Student: Which surface of the target does this nanobody cover? The target is a bacterial ABM domain-containing protein.

Its sequence: MTITKRVTFIAKEGDEAKMKELLTAMVIPSKAEDGCILYDIYQYENNPRKFMAVETWRDEVALDGHKASAHYAVYKSSYEPFCDSKYSDELEILG

The starting nanobody: QVQLQESGGGLVQPGGSLRLSCAASGTIFSENNMGWYRQAPGKERELVASILGRTFELYAESVEGRFTISRDNVKNTLYLQMNSLKPEDTAMYYCRDFISGSWGQGTQVTVSS

Predicted structure:
């Protein structure tokens, strides 16, 4: 059973470019992971501080691998100074 | 396919410096996430430093403030500047491309008392 997540980030005012750089750098290495089905990052057109990641992983083992990856470790240690809030939802794919 | 070749290791006195290089060749999926590992005799290979994108770095606590990871995307080369070297830094040092999972052959760093 696949796992789909949406993660929303709100950058601190003035840190939009730093957040964009960090989240953009995650794309290629995440897409290269075994079991990554979808990994896309978006910035809202009407709110440059707001970003969304949409991810789909083959199973929980694949998601655990992502959380154990080297790029995840760098992201996890780097984002908080730029970030006002972060929250996530699990989603079911409807089509 | 990525091929990695480390160089720059050697024998140095405590307090000294070395700069390691890792030349990458072959099929490069992304320059974004690479790292340096080390393995001392009888120990497991451990992450020393990792770089994501151009500017986001992560260091092992034991080397923070002394080692600096960097890269030159034009030369396709990863670097590790190692300052204030200690005997416990003695190890075989390996670079890794996390996207392909490739390792280099390693370069020996020996910090003698």
């Amino acid at each position: 059973m696949t796992i789909t997540k949406r993660v929303t980030f709100i950058a601190k005012e003035g840190d939009e470019a730093k957040m964009k750089e960090l989240l953009t750098a995650m794309v290629i290495p995440s897409k290269a992971e075994d079991g990554c089905i979808l990994y896309d990052i978006y910035q809202y057109e009407n709110n440059p501080r707001k970003f969304m990641a949409v991810e789909t992983w083959r199973d929980e083992v694949a998601l655990d691998g992502h959380k154990a990856s080297a790029h995840y470790a760098v992201y996890k240690s780097s984002y908080e100074p730029f970030c006002d809030s972060k929250y996530s939802d699990e989603l079911e794919i409807l089509g | 396919q990525v091929q990695l070749q480390e160089s720059g290791g050697g024998l140095v006195q405590p307090g000294g410096s070395l700069r390691l290089s890792c030349a990458a060749s072959g099929t490069i999926f992304s320059e974004n996430n690479m790292g340096w590992y080390r393995q001392a005799p009888g120990k497991e290979r451990e992450l020393v430093a990792s770089i994501l994108g151009r500017t986001f770095e992560l260091y092992a606590e034991s080397v923070e403030g002394r080692f600096t990871i960097s890269r030159d995307n034009v030369k396709n080369t990863l670097y590790l500047q190692m300052n204030s070297l200690k005997p416990e830094d003695t190890a075989m040092y390996y670079c890794r491309d996390f996207i392909s999972g490739s390792w280099g052959q390693g370069t020996q760093v020996t910090v003698s008392s």

Tutor: It covers a helical face with both nonpolar and polar side chains. All the structures and outcomes we discuss are computed, and none is measured. Numbering is sequential along each chain, not by an antibody scheme. Mutations are always in the binder, and each mutant is compared with the parent, the best design so far.

Student: What happens with N32→R and L58→Y?

Tutor: N32 in CDR1 grazes target I28, and L58 in CDR2 rests on target A73 and V74. The pair is predicted to impair binding severely. No reliable pose emerges; the larger side chains may be hard to accommodate.

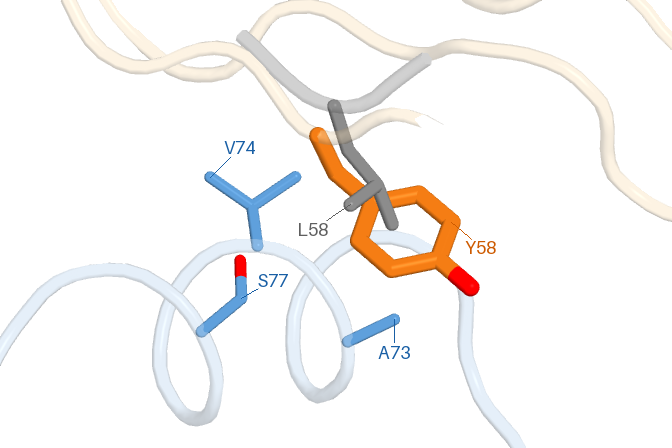
L58→Y beside target A73, V74 and S77, with the old side chain gray, the new one orange and target residues blue. Only one of the repeated predictions is pictured each time, with dashes for its possible hydrogen bonds; some don't hold up in repeat predictions, and the text doesn't count them.

Student: And N32→I with L58→K, at those same positions?

Tutor: This mutant is predicted to bind better and becomes the parent. I32 has no steady target contact, binder N33 loses target A70, and K58 keeps A73 and V74, probably through the greasy stem of lysine. The contacts don't explain the gain.

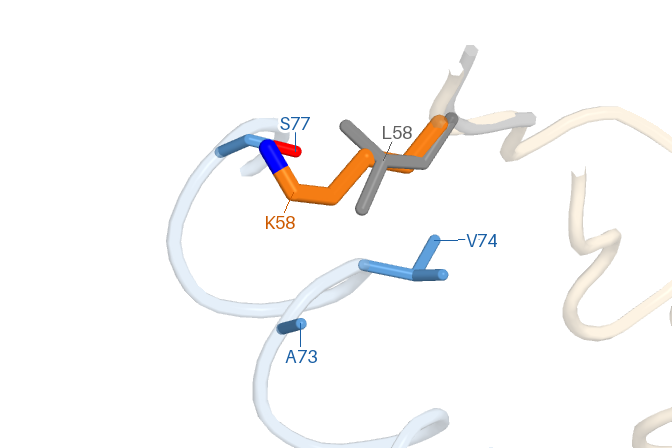
L58→K near target A73, V74 and S77.

Student: What about I32→M and K58→S?

Tutor: I32 makes no lasting contact, while K58 lies against target A73 and V74. These mutations are predicted to be very harmful, leaving the pose uncertain. Serine may be too short to cover that patch, though methionine could also matter.

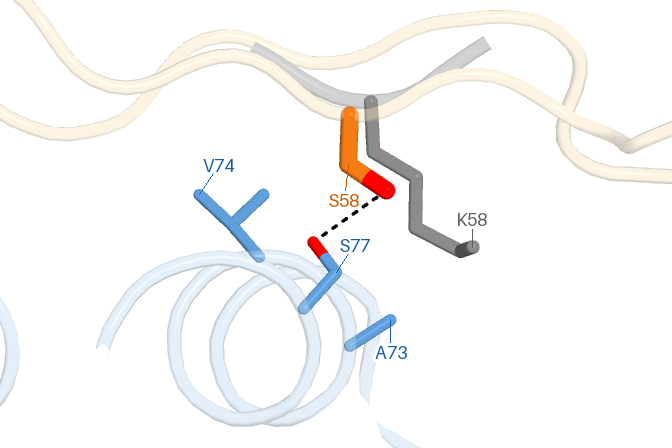
K58→S near target A73, V74 and S77.

Student: How do S50→I and L52→K fare in CDR2?

Tutor: S50 brushes target A70 and V74, and L52 nestles among target A25, M26, H71 and V74. The mutant is predicted to bind far worse, with no convincing placement. Burying a charge in such nonpolar surroundings is a plausible cost.

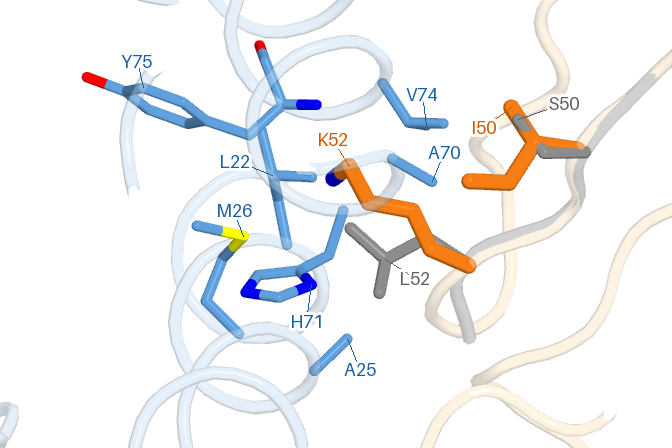
L52→K and S50→I laid onto the parent's pose, near target A25, M26, A70, H71 and V74.

Student: Suppose we make N33→L and R54→N.

Tutor: N33 in CDR1 touches target P29 and H71 and hydrogen-bonds to the H71 backbone; R54 in CDR2 skims target E21. The pair is predicted to be harmless but no real gain, so the parent stays. L33 keeps both packing partners without the hydrogen bond, and N54 has no steady contact. That bond appears dispensable.

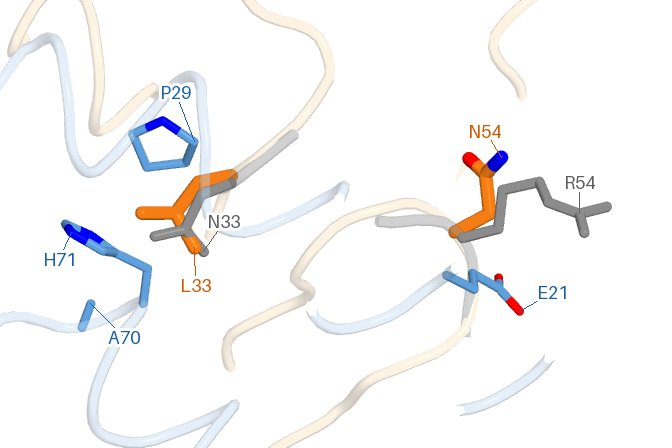
N33→L and R54→N with target E21, P29, A70 and H71.

Student: What do S50→Y and I99→V do?

Tutor: S50 sits at the edge of target A70 and V74, and I99 in CDR3 leans on target I28 and P29. Together they are predicted to impair binding greatly, and the pose is unresolved. Both mutants that enlarge position 50 fare badly, suggesting limited room, though neither isolates it.

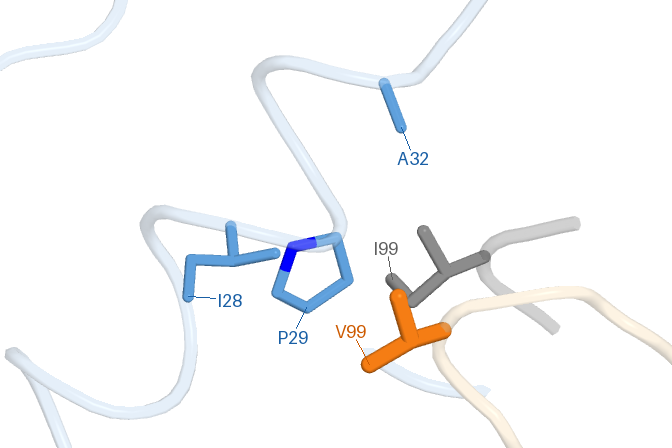
I99→V beside target I28, P29 and A32.

Student: And L52→I with I99→N?

Tutor: L52 contacts target A25, M26, H71 and V74, and I99 contacts target I28 and P29. This combination is predicted to improve binding, and both mutations carry forward. I52 exchanges M26 for L22, while N99 keeps only I28. Binder R54 and T55 gain backbone hydrogen bonds to target E21, and binder L47 reaches target A70, although binder N33 loses H71. Isoleucine branches closer to the backbone, which may help CDR2 settle, but the credit belongs to the pair.

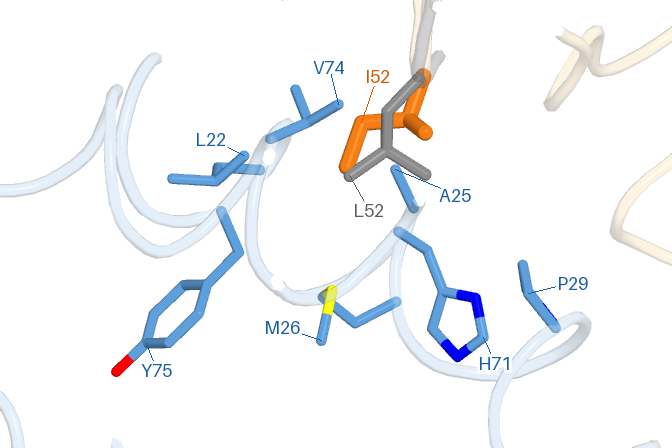
L52→I among target L22, A25, M26, H71 and V74.

Student: What comes of F56→L and E57→T in CDR2?

Tutor: F56 lies against target E21, L22, S78 and F82, while E57 hardly reaches target V74. The mutant is predicted to bind much worse and has no dependable pose. Either losing the ring or disturbing the neighboring backbone could be responsible.

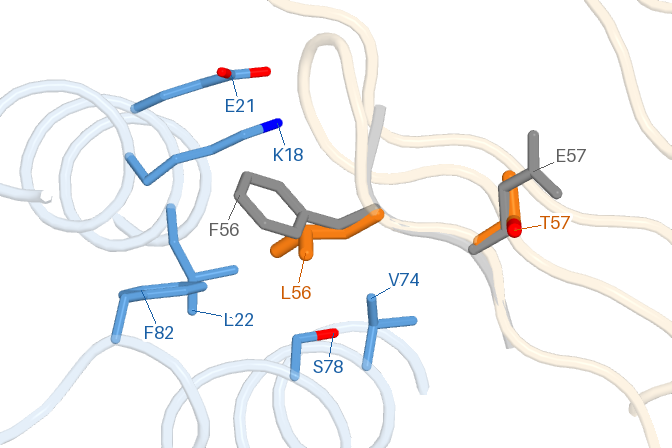
F56→L and E57→T laid onto the parent's pose, near target E21, L22, V74, S78 and F82.

Student: What if F56→L is paired with N33→F instead?

Tutor: In this parent, N33 touches target P29 and hydrogen-bonds to the backbone of target A25; F56 sits as before. The pair is predicted to be helpful and gives the new parent. F33 spans target A25, P29, H71 and V74, and L56 meets target K18, E21, L22 and F82. Binder K58 trades target A73 for packing and a hydrogen bond to the backbone of target S77. Binder F98 gains target H71 as I52 loses it, and binder L47 leaves target A70. The new ring probably fills space between the helices. Leucine at 56 can evidently suit the site, depending on its company.

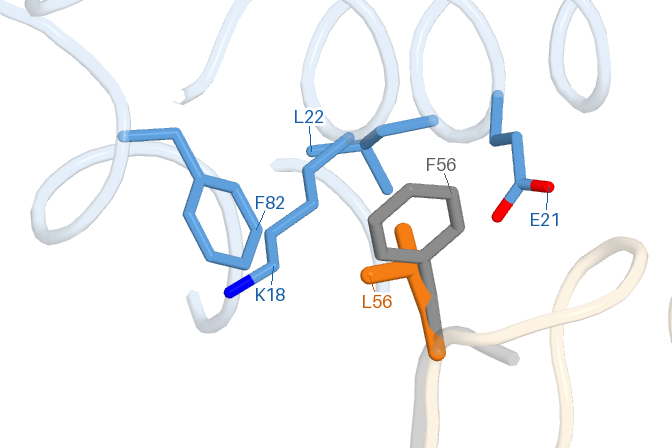
F56→L, with the old binder laid onto the new pose, near target K18, E21, L22 and F82.

Student: How about F33→W and T55→S?

Tutor: F33 covers target A25, P29, H71 and V74. T55 in CDR2 packs against target E21 and hydrogen-bonds to it through backbone and side chain. The mutations are predicted to be highly harmful, with no trustworthy pose. Tryptophan may be too bulky, and serine keeps the hydroxyl but loses threonine's methyl group.

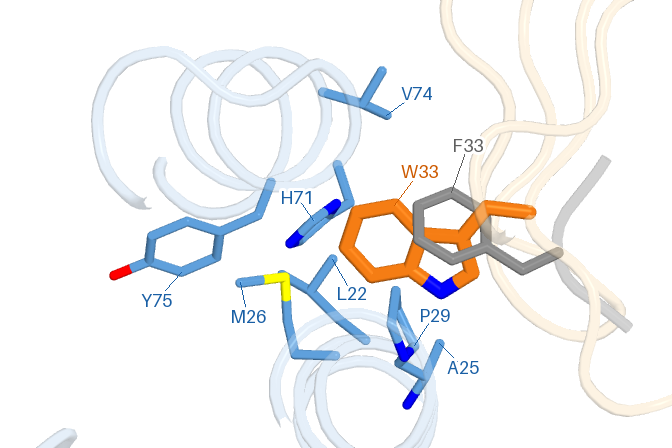
F33→W among target A25, P29, H71 and V74.

Student: And G53→Q with the reversal L56→F?

Tutor: G53 in CDR2 just brushes target E21, and L56 contacts target K18, E21, L22 and F82. This mutant is predicted to bind far worse. Q53 and binder I52 now press on E21, F56 meets target L22, S78 and F82, and binder R54 loses its backbone hydrogen bond to E21. Since earlier parents carry F56, I suspect glutamine disturbs the loop, though the ring might also sit poorly alongside F33.

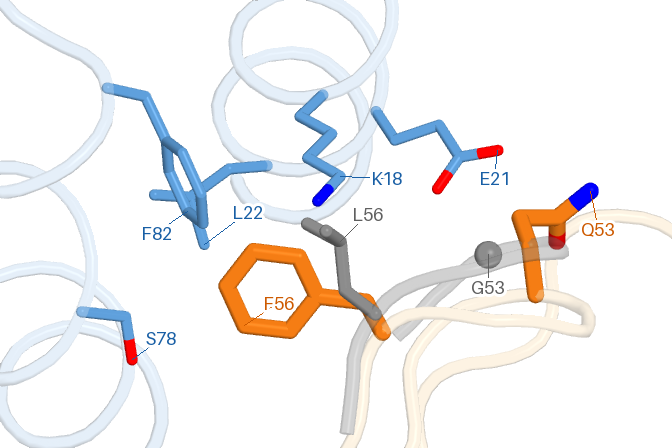
L56→F and G53→Q with target K18, E21, L22, S78 and F82.

Student: What about F33→Y and I52→L?

Tutor: F33 lies across target A25, P29, H71 and V74, and I52 now touches target L22 and V74. Small as they look, the mutations are predicted to impair binding sharply, and no clear pose forms. The added hydroxyl may lack a partner, or leucine may fit badly beside an aromatic 33.

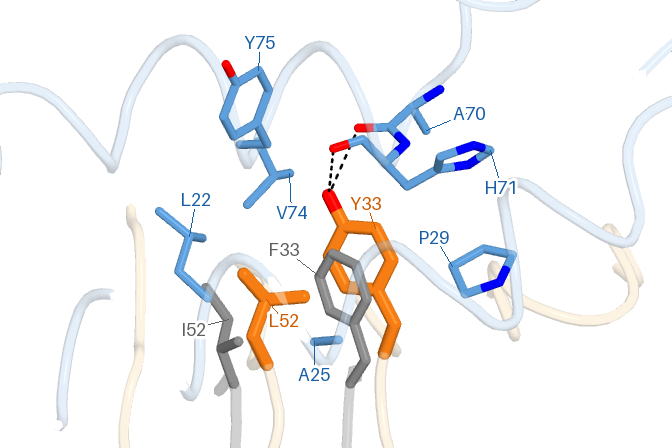
F33→Y and I52→L near target L22, A25, P29, H71 and V74.

Student: Suppose we try G53→N and L56→G.

Tutor: G53 is at the fringe of target E21, and L56 covers target K18, E21, L22 and F82. The mutant is predicted to bind much worse, without a settled pose. Glycine at 56 leaves no side chain to pack, while replacing it at 53 may restrict the turn.

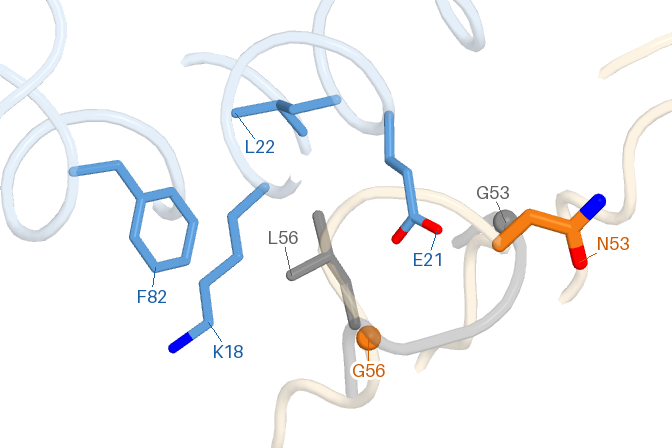
L56→G and G53→N laid onto the parent's pose, near target K18, E21, L22 and F82.

Student: And R54→F with L56→P?

Tutor: R54 hydrogen-bonds to target E21 through its backbone, and L56 fills the patch around target L22 and F82. The pair is predicted to be very harmful, and its placement is unclear. Proline constrains the backbone and could distort the loop that holds E21.

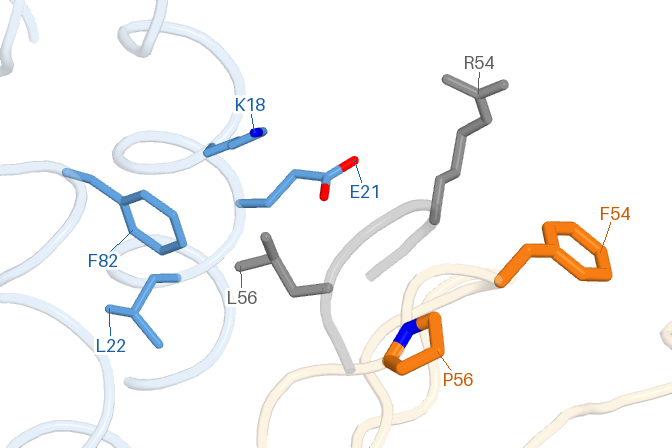
L56→P and R54→F laid onto the parent's pose, near target K18, E21, L22 and F82.

Student: What happens with I52→R and L56→H?

Tutor: Both old residues touch target L22, with I52 also on target V74 and L56 on target K18, E21 and F82. These mutations are predicted to impair binding heavily, yielding no credible pose. Like lysine earlier, arginine at 52 probably brings charge where nonpolar packing is preferred, and histidine adds more polarity.

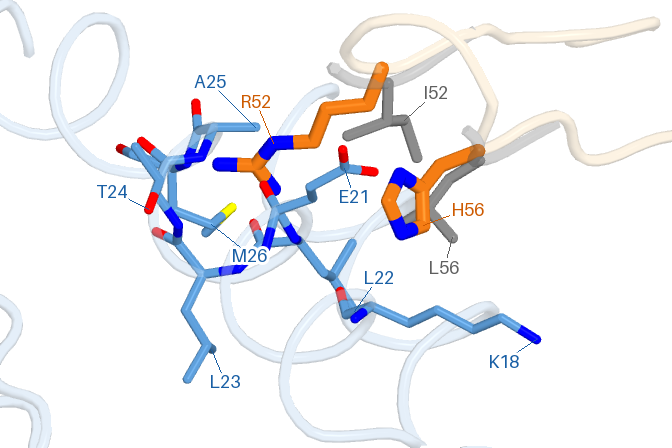
I52→R and L56→H laid onto the parent's pose, near target K18, E21, L22 and A25.

Student: How do F33→I and F98→Y compare with the parent?

Tutor: F33 contacts target A25, P29, H71 and V74, and F98 in CDR3 contacts target A70, H71 and V74. The mutant is predicted to bind far worse. I33 loses P29 but keeps the rest, and Y98 retains the same partners. Poorer filling or an awkward hydroxyl may contribute, but the contacts hardly explain so large a drop.

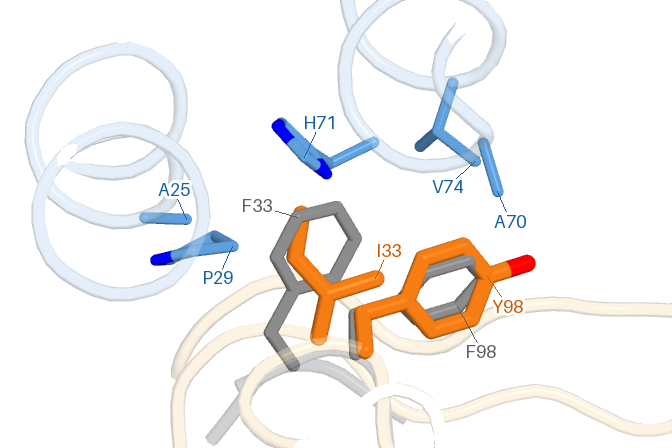
F33→I and F98→Y with target A25, P29, A70, H71 and V74.

Student: What about E31→M and L56→E?

Tutor: E31 in CDR1 grazes target T24 and I28, while L56 rests on target K18, E21, L22 and F82. The combination is predicted to be severely harmful, with the pose in doubt. Glutamate at 56 could pair with K18, but would likely be repelled by E21 and poorly suited to L22 and F82.

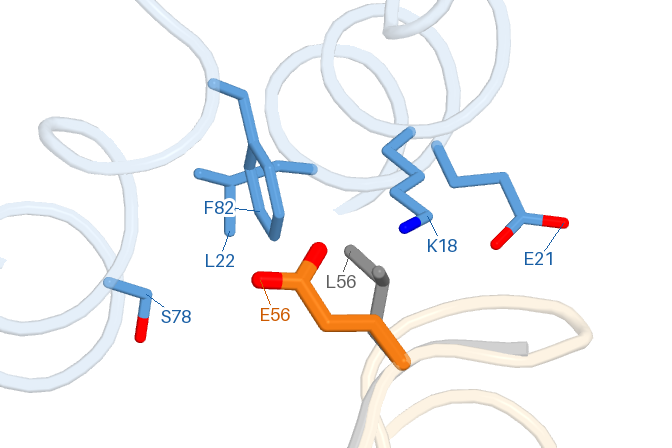
L56→E laid onto the parent's pose, near target K18, E21, L22, S78 and F82.

Student: And E31→I with G53→L?

Tutor: Both make only glancing contact, E31 with target T24 and I28, and G53 with target E21. The mutant is predicted to bind much worse, and no firm pose appears. Every replacement of G53 accompanies a large drop, hinting that the turn needs glycine, though a second mutation is always present.

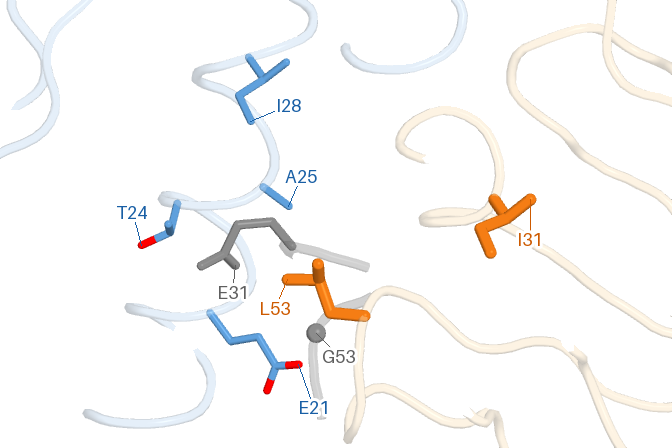
G53→L and E31→I near target E21, T24, A25 and I28.

Student: Which design comes out best overall?

Tutor: The one carrying N32→I, N33→F, L52→I, F56→L, L58→K and I99→N. It is predicted to bind far better than the start, with moderate confidence in the modelled interface.

Its sequence: QVQLQESGGGLVQPGGSLRLSCAASGTIFSEIFMGWYRQAPGKERELVASIIGRTLEKYAESVEGRFTISRDNVKNTLYLQMNSLKPEDTAMYYCRDFNSGSWGQGTQVTVSS

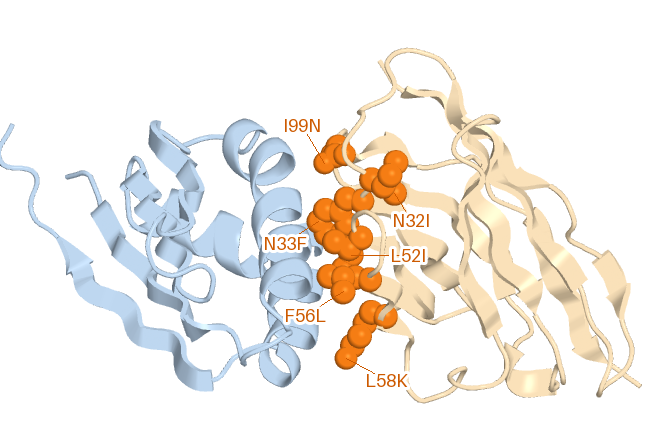
The whole final complex, with the target pale blue, the binder pale orange and side chains that differ from the start as orange spheres.

Student: So what does this target want from a binder?

Tutor: The predictions favor well-fitted nonpolar side chains at the center: phenylalanine at 33 over target A25, P29, H71 and V74, isoleucine at 52 against target L22 and V74, leucine at 56 by target L22 and F82, and phenylalanine at 98 on target A70, H71 and V74. Around them, they favor a CDR2 turn with G53 that lets the backbone of 54 and threonine at 55 hydrogen-bond to target E21, and a long lysine at 58 reaching target S77. Binder F29 and N99 cover target I28.

With the caution that every mutation comes paired, the predictions argue against bulk at 50 or 53, charge at 52, glycine, proline or polar residues at 56, and swapping either central phenylalanine, even for tyrosine.